The target is a bacterial signal transduction protein (the sequence may be one domain of it), and the binder is a 94-residue minibinder.

Target sequence: MKVSEIMIRDVCTVMPQDSIKKVTAILCTNRITGVPVVNEDKELLGIISEKDILQAMYPKYAELYNAPLSNIDFEELEGQYKNVTALKIESLMVKNVITATPDTPILKVASLMILKNIRRVPIVDGKKLVGIISQGLIHQAIFKRELGI
Starting binder sequence: GEEELIKEALKILKKMMEISLKIAELAKETAKEDFDEKELDKAIKEYEKKLEKFFPKNEKYFEEMAEEGAKKGKTLEEIWDEYWDFFEENFFGN

In silico complex, binder last:
Amino acid sequence: MKVSEIMIRDVCTVMPQDSIKKVTAILCTNRITGVPVVNEDKELLGIISEKDILQAMYPKYAELYNAPLSNIDFEELEGQYKNVTALKIESLMVKNVITATPDTPILKVASLMILKNIRRVPIVDGKKLVGIISQGLIHQAIFKRELGI
Amino acid sequence: GEEELIKEALKILKKMMEISLKIAELAKETAKEDFDEKELDKAIKEYEKKLEKFFPKNEKYFEEMAEEGAKKGKTLEEIWDEYWDFFEENFFGN
Repeated sequence: MKVSEIMIRDVCTVMPQDSIKKVTAILCTNRITGVPVVNEDKELLGIISEKDILQAMYPKYAELYNAPLSNIDFEELEGQYKNVTALKIESLMVKNVITATPDTPILKVASLMILKNIRRVPIVDGKKLVGIISQGLIHQAIFKRELGI
Repeated sequence: GEEELIKEALKILKKMMEISLKIAELAKETAKEDFDEKELDKAIKEYEKKLEKFFPKNEKYFEEMAEEGAKKGKTLEEIWDEYWDFFEENFFGN
């Protein structure tokens, strides 16, 4: 069974000029933890995840927990938070994205996901994003085949 | 009746675990020449351990889905859909 037989073709995407605030809203609304970043021609440029966004904010939260309240400049922390949420995702996205092709066997993609501890793999034809596949989709397809459901 | 449906639903739950473990082993065999064998084997074993912990830990909840589904007149397919939704949300996190 190949990726093209089970992949999602209508992929939720964002563009590199989108703000972190916009991307966070998209992730929440669609209940997903990461989304491919594409250009106007649907070419894959990267991926942005909740983890990437949280890591950009991590030093600010660590300062809050580890410092006495009298030493915390809450106005500076608020300003830094606003600055991070206004950043473009281009500055935070992962550019070296692990991908597969439509012709890749689904079990090979399952191994890649397990080995790299990733849950979703963008599917490309050349540079163009043509789909997305998940560990859940692979399991579901095999369950339907094996159980006759 | 109701008792036969519950027994079939619990049998399918057992197969769900067994097939999930089979998928992990087949994935390893399919990709064994594509990746470092020791790293792949370690990753697959860790994944299998997660599966083996997940199903027993949630067994009571799966059993309740079967029992309540049967009481409400659900089909086997409807109970399977509930199993799948729970597994997908709580194991894969999609």

Every structure and every outcome below is computed: these are predicted shifts in binding, and nobody has measured any of them.

The first step makes three changes to the starting design: Leu26 to Val in helix 1, Phe92 to Thr in helix 3, and Gly93 to Trp in the loop after it. Provided these changes are present, the binder's hold on the target is predicted to loosen a great deal, so the starting design stays the incumbent. Before the changes, Leu26 sits against the target's Leu107, Phe92 covers its Gln135, Gly136 and His139, and Gly93 only grazes Arg119. Afterwards the model can't place the binder reliably, so there are no new contacts to compare. One plausible factor is that Thr92 gives up the aromatic ring and much of the greasy surface.

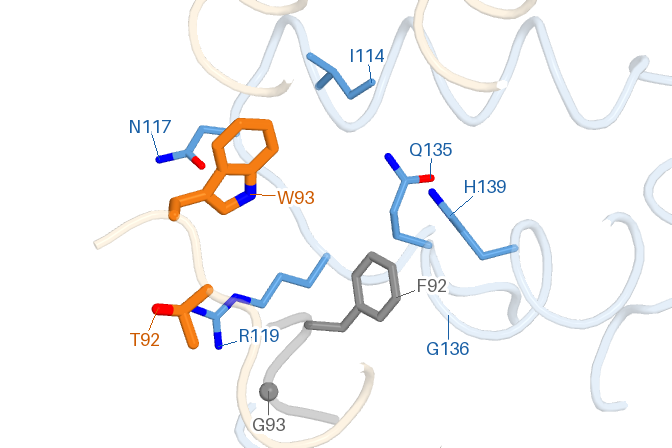
Close-up of Gly93 to Trp and Phe92 to Thr laid onto the earlier design's pose, with the old side chains gray, the new ones orange and the target's Ile114, Asn117, Arg119, Gln135, Gly136 and His139 blue. Here and below, any dashes link polar atoms that lie close in one sampled model; the text goes by what most predictions agree on, which may be fewer bonds.

Next, still on the starting design, come Tyr47 to Gln in helix 2 and Trp80 to Phe in helix 3. The thing to know about this pair is that it is predicted to weaken the interaction with the target, so the incumbent stands. Tyr47 had rested on the target's Ile114 and His139, with a hydrogen bond to His139, while Trp80 covered Phe143, Leu147 and Ile149. The binder shifts in the new model, and neither replacement keeps a steady contact. Gln47 has no aromatic ring to offer Ile114, which may contribute, but the two changes can't be separated here.

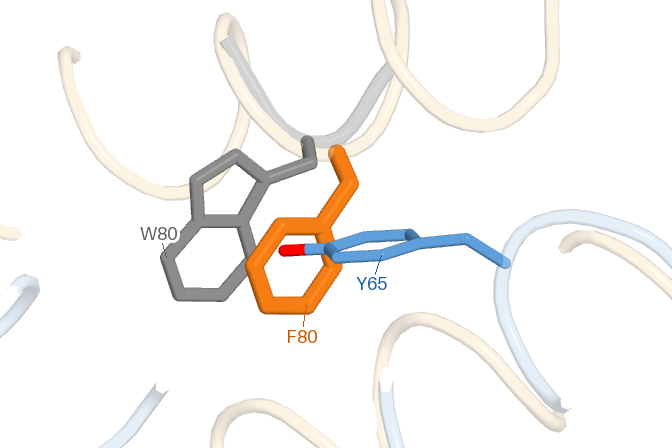
Close-up of Trp80 to Phe, with the old binder laid onto the new pose and the target's Tyr65 drawn.

The third step combines Ala31 to Gln and Asp34 to Gln, both in helix 1, with Trp80 to Val in helix 3. On this prediction, the trio would make binding weaker, and the incumbent is kept. Gln31 still touches the target's Lys108 and adds Ser111. Asp34 had a salt bridge with Lys108; Gln34 has a hydrogen bond to it instead. Val80 only brushes Phe143, where Trp80 had also covered Leu147 and Ile149. A likely contributor is charge: neutral Gln34 can't pair with a positive lysine as aspartate does.

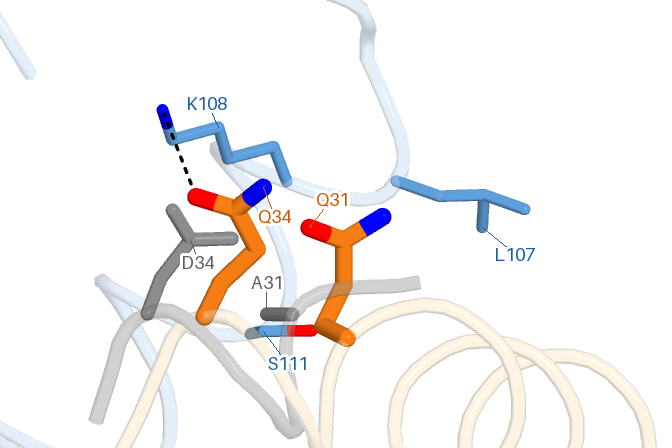
Close-up of Ala31 to Gln and Asp34 to Gln, with the target's Leu107, Lys108 and Ser111.

Step four stays in helix 1: Met16 to Gln, Ile19 to Tyr and Ala31 to Ile. With these in place, the binder's hold is expected to loosen severely, and the incumbent doesn't move. Met16 had packed against the target's Phe143, Ile19 against Phe143 and Leu147, and Ala31 against Lys108. The new model has no dependable placement, so the contacts can't say which change matters. Polar Gln16 facing the aromatic Phe143 is one reasonable suspect.

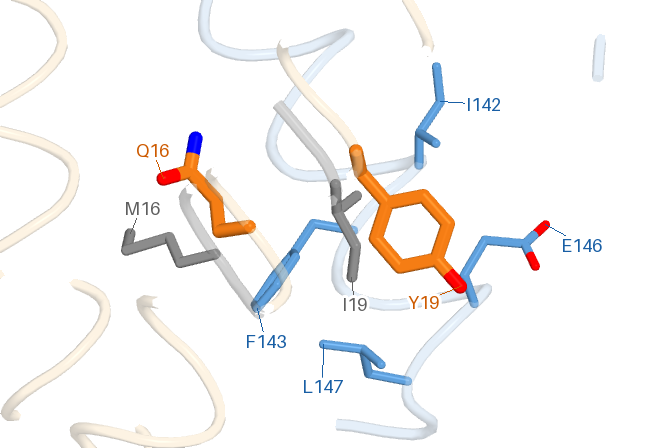
Close-up of Ile19 to Tyr and Met16 to Gln, with the target's Ile142, Phe143, Glu146 and Leu147.

Step five pairs Ser20 to Asp in helix 1 with Phe92 to Trp in helix 3. The thing to know about this combination is that it is predicted to weaken the interaction badly; the incumbent remains. Ser20 makes only light contact with the target's His139 and Phe143, while Phe92 covers Gln135, Gly136 and His139. Again no reliable placement comes out. Trp92 keeps the aromatic character but is bigger, so it may be too large for the space, though Asp20 could equally be involved.

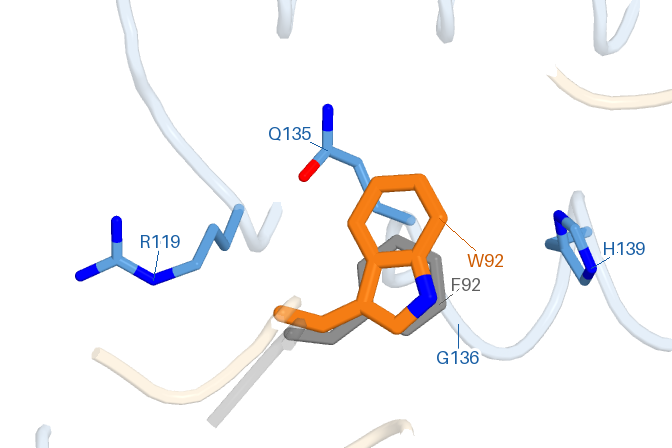
Close-up of Phe92 to Trp, with the target's Arg119, Gln135, Gly136 and His139.

Step six makes two changes in helix 2: Leu40 to Thr and Ile44 to Val. On this prediction, they would make binding much weaker, so the incumbent holds its place. Leu40 lightly touches the target's Ser111 and Leu115, and Ile44 packs against Ile114. The changed binder can't be placed with any certainty. Thr40 is smaller and more polar than leucine, which may hurt beside Leu115, but the step doesn't isolate it.

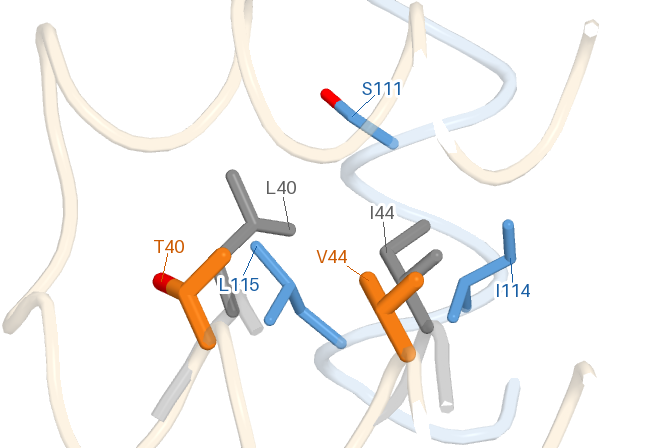
Close-up of Leu40 to Thr and Ile44 to Val, with the target's Ser111, Ile114 and Leu115.

Step seven takes Lys14 to Arg in helix 1, plus Glu77 to Lys and Trp84 to Met in helix 3. Provided all three are present, the binder's hold on the target is predicted to tighten, and this version becomes the incumbent. Residue 14 has no steady target contact before or after. Lys77 now grazes the target's Ile149. Met84 keeps Gln140 and Phe143 but gives up Gly136 and His139. Elsewhere, Ile12 gains Ile149, Glu88 gains Gly136, and the backbone of Phe92 hydrogen-bonds to Arg119. Methionine is still greasy enough to suit Phe143, but the contacts don't show which change helps.

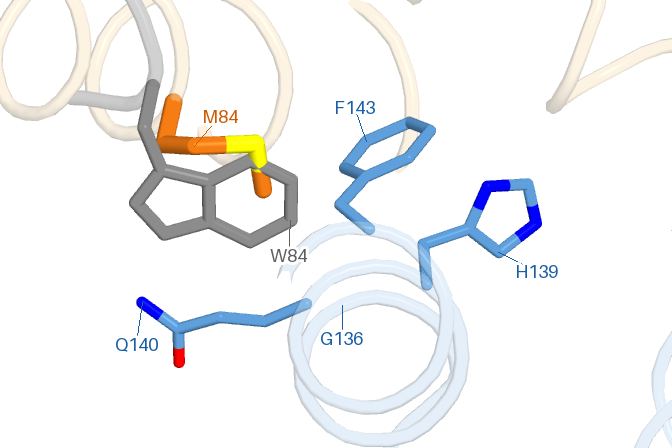
Close-up of Trp84 to Met, with the target's Gly136, His139, Gln140 and Phe143.

On that new incumbent, step eight tries Ala31 to Val in helix 1 and Ile44 to Val in helix 2. The thing to know about this pair is that it is predicted to weaken the interaction by a wide margin, so it is dropped. Val31 keeps the target's Lys108 and adds Ser111, while Val44 touches Ile114 only lightly. Asp34 loses its salt bridge with Lys108, and Tyr47 trades its hydrogen bond to His139 for one to Gln135. The lost charge pairing probably matters, though it may not account for so large a drop.

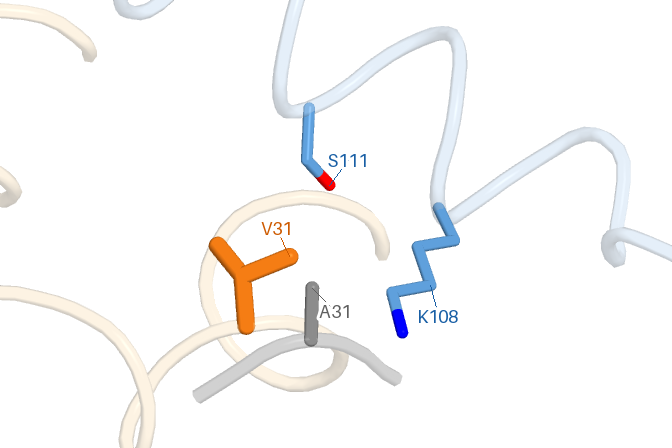
Close-up of Ala31 to Val, with the target's Lys108 and Ser111.

Step nine combines Ile44 to Val in helix 2 with Trp80 to Phe in helix 3. On this prediction, the pair would make binding stronger, and it joins the incumbent. Val44 again makes only light contact with the target's Ile114. Phe80 keeps Phe143 and Ile149, which Trp80 was touching, and adds Lys144. Ala27 gains Ala110 and Phe87 gains His139, while Ala31 loses Lys108 and Glu88 loses Gly136. Phe80 remains aromatic and greasy, which plausibly suits Phe143. Both changes sat in losing steps earlier, so company and background evidently count.

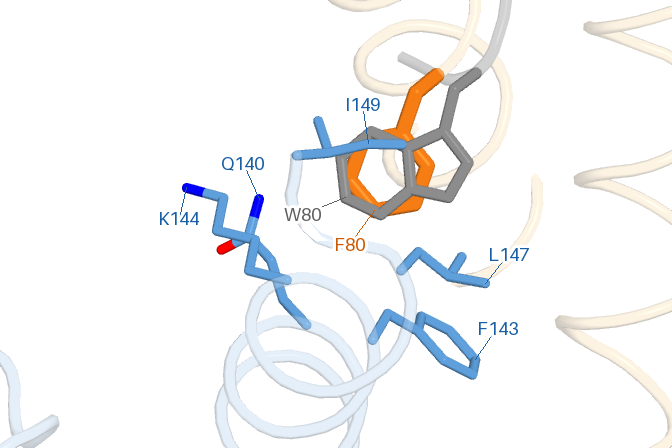
Close-up of Trp80 to Phe, with the target's Gln140, Phe143, Lys144, Leu147 and Ile149.

Step ten adds Thr30 to Ile in helix 1, with Phe87 to Leu and Glu88 to Asn in helix 3. With these on board, the binder's hold is predicted to tighten again, and the result is the new incumbent. Ile30 touches the same target residues as Thr30, Leu107 and Lys108. Leu87 only skims Phe143, where Phe87 had packed on it and His139, and Asn88 stays lightly against Gly136. Phe92 gains Phe143 but loses its backbone hydrogen bond to Arg119. Ile30 is greasier than threonine, a fair match for Leu107, though credit can't be assigned.

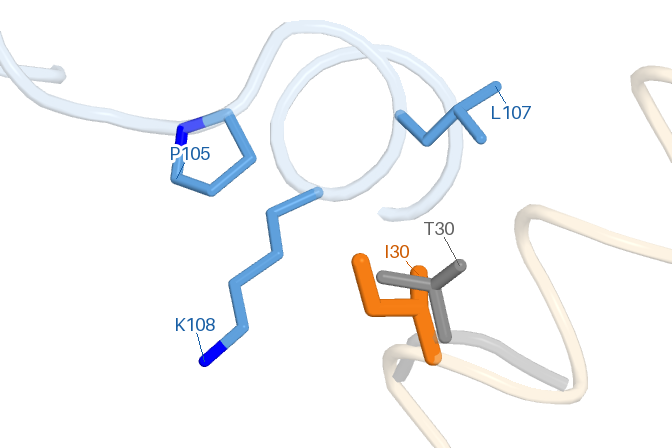
Close-up of Thr30 to Ile, with the target's Pro105, Leu107 and Lys108.

Step eleven tries Ile19 to Ala and Ala27 to Pro in helix 1, with Glu89 to Asp in helix 3. The thing to know about this set is that it is predicted to weaken the interaction, and the incumbent stays. Ala19 keeps the target's Phe143 but loses Glu146 and Leu147. Pro27 moves from Ala110 and Ser111 to Ser111, Ile114 and Leu115. Asp89 preserves the salt bridge with Arg31, but the one between Asp34 and Lys108 disappears. Proline fits poorly inside a helix, so Pro27 may be disturbing helix 1.

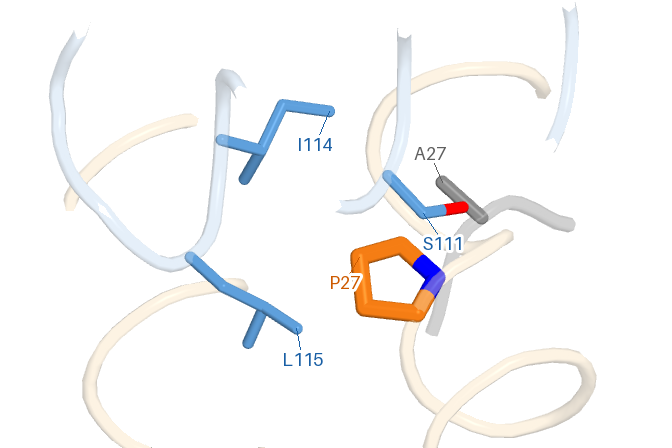
Close-up of Ala27 to Pro, with the old binder laid onto the new pose and the target's Ser111, Ile114 and Leu115.

Step twelve has Met16 to Phe and Ile19 to Val in helix 1, and Lys50 to Tyr in helix 2. On this prediction, they would make binding far weaker, so none is kept. Phe16 actually spreads over the target's His139, Gln140 and Phe143, while Val19 loses only Leu147. Tyr50 grazes Arg119 where Lys50 grazed Asn117. Ile12 and Lys77 both lose Ile149. The contacts don't really explain a drop this large.

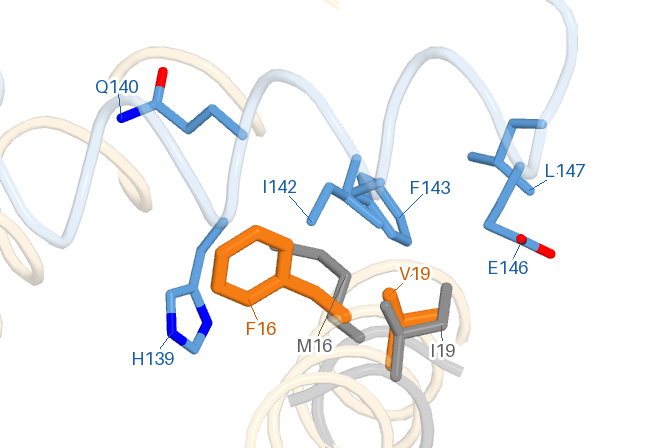
Close-up of Ile19 to Val and Met16 to Phe, with the target's His139, Gln140, Ile142, Phe143, Glu146 and Leu147.

Step thirteen makes Ile23 to Leu and Ala27 to Leu in helix 1, and Phe91 to Tyr in helix 3. With these present, the binder's hold is predicted to loosen sharply; the incumbent is unchanged. Leu23 keeps the target's His139 and Ile142. Leu27 keeps Ala110 and Ser111, adds Leu107, and gains a backbone hydrogen bond to Ser111. Tyr91 gains one to Arg119. On contacts alone this looks fine, so the result is unexplained; leucine's extra bulk at 27 is only a possibility.

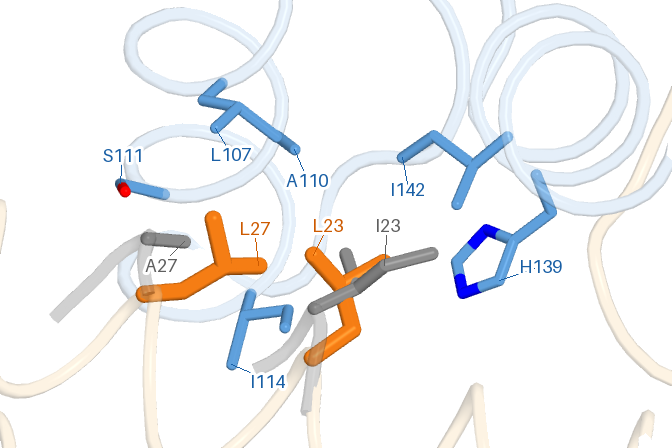
Close-up of Ala27 to Leu and Ile23 to Leu, with the target's Leu107, Ala110, Ser111, Ile114, His139 and Ile142.

Step fourteen brings Met16 to Gly in helix 1, with Glu39 to Val and Lys50 to Arg in helix 2. The thing to know about this trio is that it is predicted to weaken the interaction, so it goes no further. Gly16 barely reaches the target's Phe143, Val39 has only light contact with Leu115, and Arg50 ends up near the like-charged Arg119. Lys22 does gain a salt bridge with Glu146. Glycine has no side chain to cover Phe143, which probably costs something.

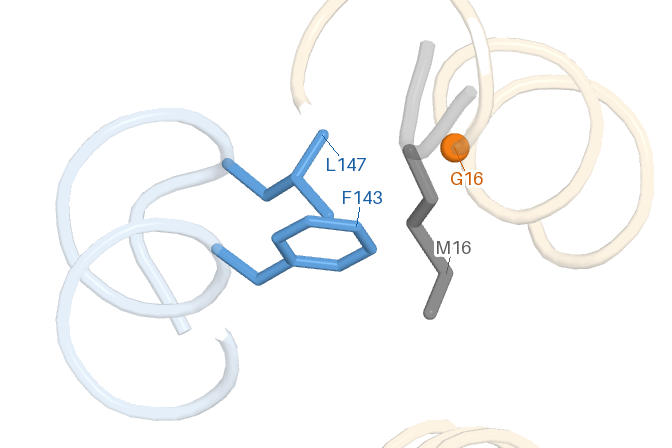
Close-up of Met16 to Gly, with the target's Phe143 and Leu147.

Step fifteen changes three helix 1 residues: Ile12 to Arg, Met16 to Tyr and Ser20 to Phe. On this prediction, they would make binding much weaker, and the incumbent carries on. Ile12 had packed against the target's Ile149 and Met16 against Phe143, with Ser20 lightly touching His139 and Phe143. No trustworthy placement emerges afterwards. Arg12 puts a charge where a greasy residue met Ile149, a plausible but unisolated problem.

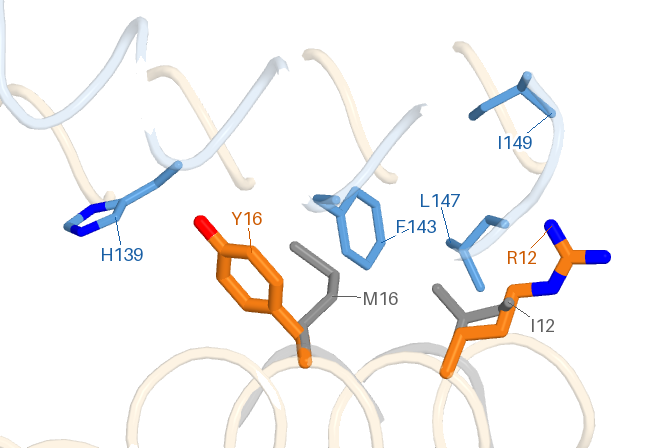
Close-up of Met16 to Tyr and Ile12 to Arg, with the target's His139, Phe143, Leu147 and Ile149.

Step sixteen makes Asp34 to Met in helix 1, Phe35 to Leu in the following loop, and Glu39 to Val in helix 2. Provided these are present, the binder's hold is predicted to loosen, so the incumbent survives. Met34 swaps the salt bridge with the target's Lys108 for a light touch on Leu112. Leu35 keeps Leu115 but loses Leu112, and Val39 has no steady contact. Losing the negative charge opposite Lys108 is the likeliest contributor.

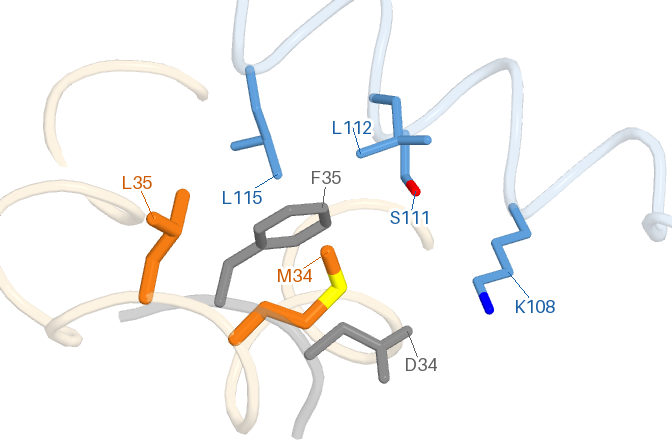
Close-up of Phe35 to Leu and Asp34 to Met, with the target's Lys108, Ser111, Leu112 and Leu115.

That was the last step, so the overall best is the version from step ten. It is predicted to bind far better than the starting design, and it differs by Lys14 to Arg, Thr30 to Ile, Ile44 to Val, Glu77 to Lys, Trp80 to Phe, Trp84 to Met, Phe87 to Leu and Glu88 to Asn.

Final binder sequence: GEEELIKEALKILRKMMEISLKIAELAKEIAKEDFDEKELDKAVKEYEKKLEKFFPKNEKYFEEMAEEGAKKGKTLKEIFDEYMDFLNENFFGN

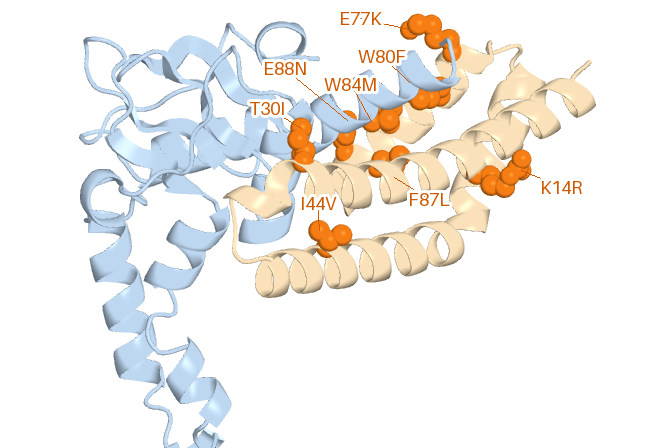
The whole final complex, with the target pale blue, the binder pale orange and the side chains that differ from the start shown as orange spheres.

So what does this target want from a binder? The predictions favor a greasy face on helix 1: Ile12, Met16, Ile19 and Ile23 against the target's Phe143, Leu147, Ile149 and Ile142, then Leu26 and Ile30 around Leu107. Keep Met16: Gln, Gly, Phe and Tyr all appear only in losing steps, though never alone. Ala27 is best left small, since Pro and Leu both come with losses, and Ala31 is best left alone too. Keep Asp34 negative for Lys108, and Glu89 negative for Arg31.

On helix 2, Tyr47 looks worth keeping, and Val is acceptable at 44 in the right company. On helix 3, the predictions favor an aromatic at 80, with Phe working in the final background, a flexible greasy Met at 84, and Phe at 92, where both Thr and Trp sit in losing steps. Avoid polar or charged replacements on the greasy face and proline within helix 1. Don't judge by contacts alone either: some heavily penalized steps kept nearly all of theirs. Most changes came in groups, so treat these as leanings to test one at a time.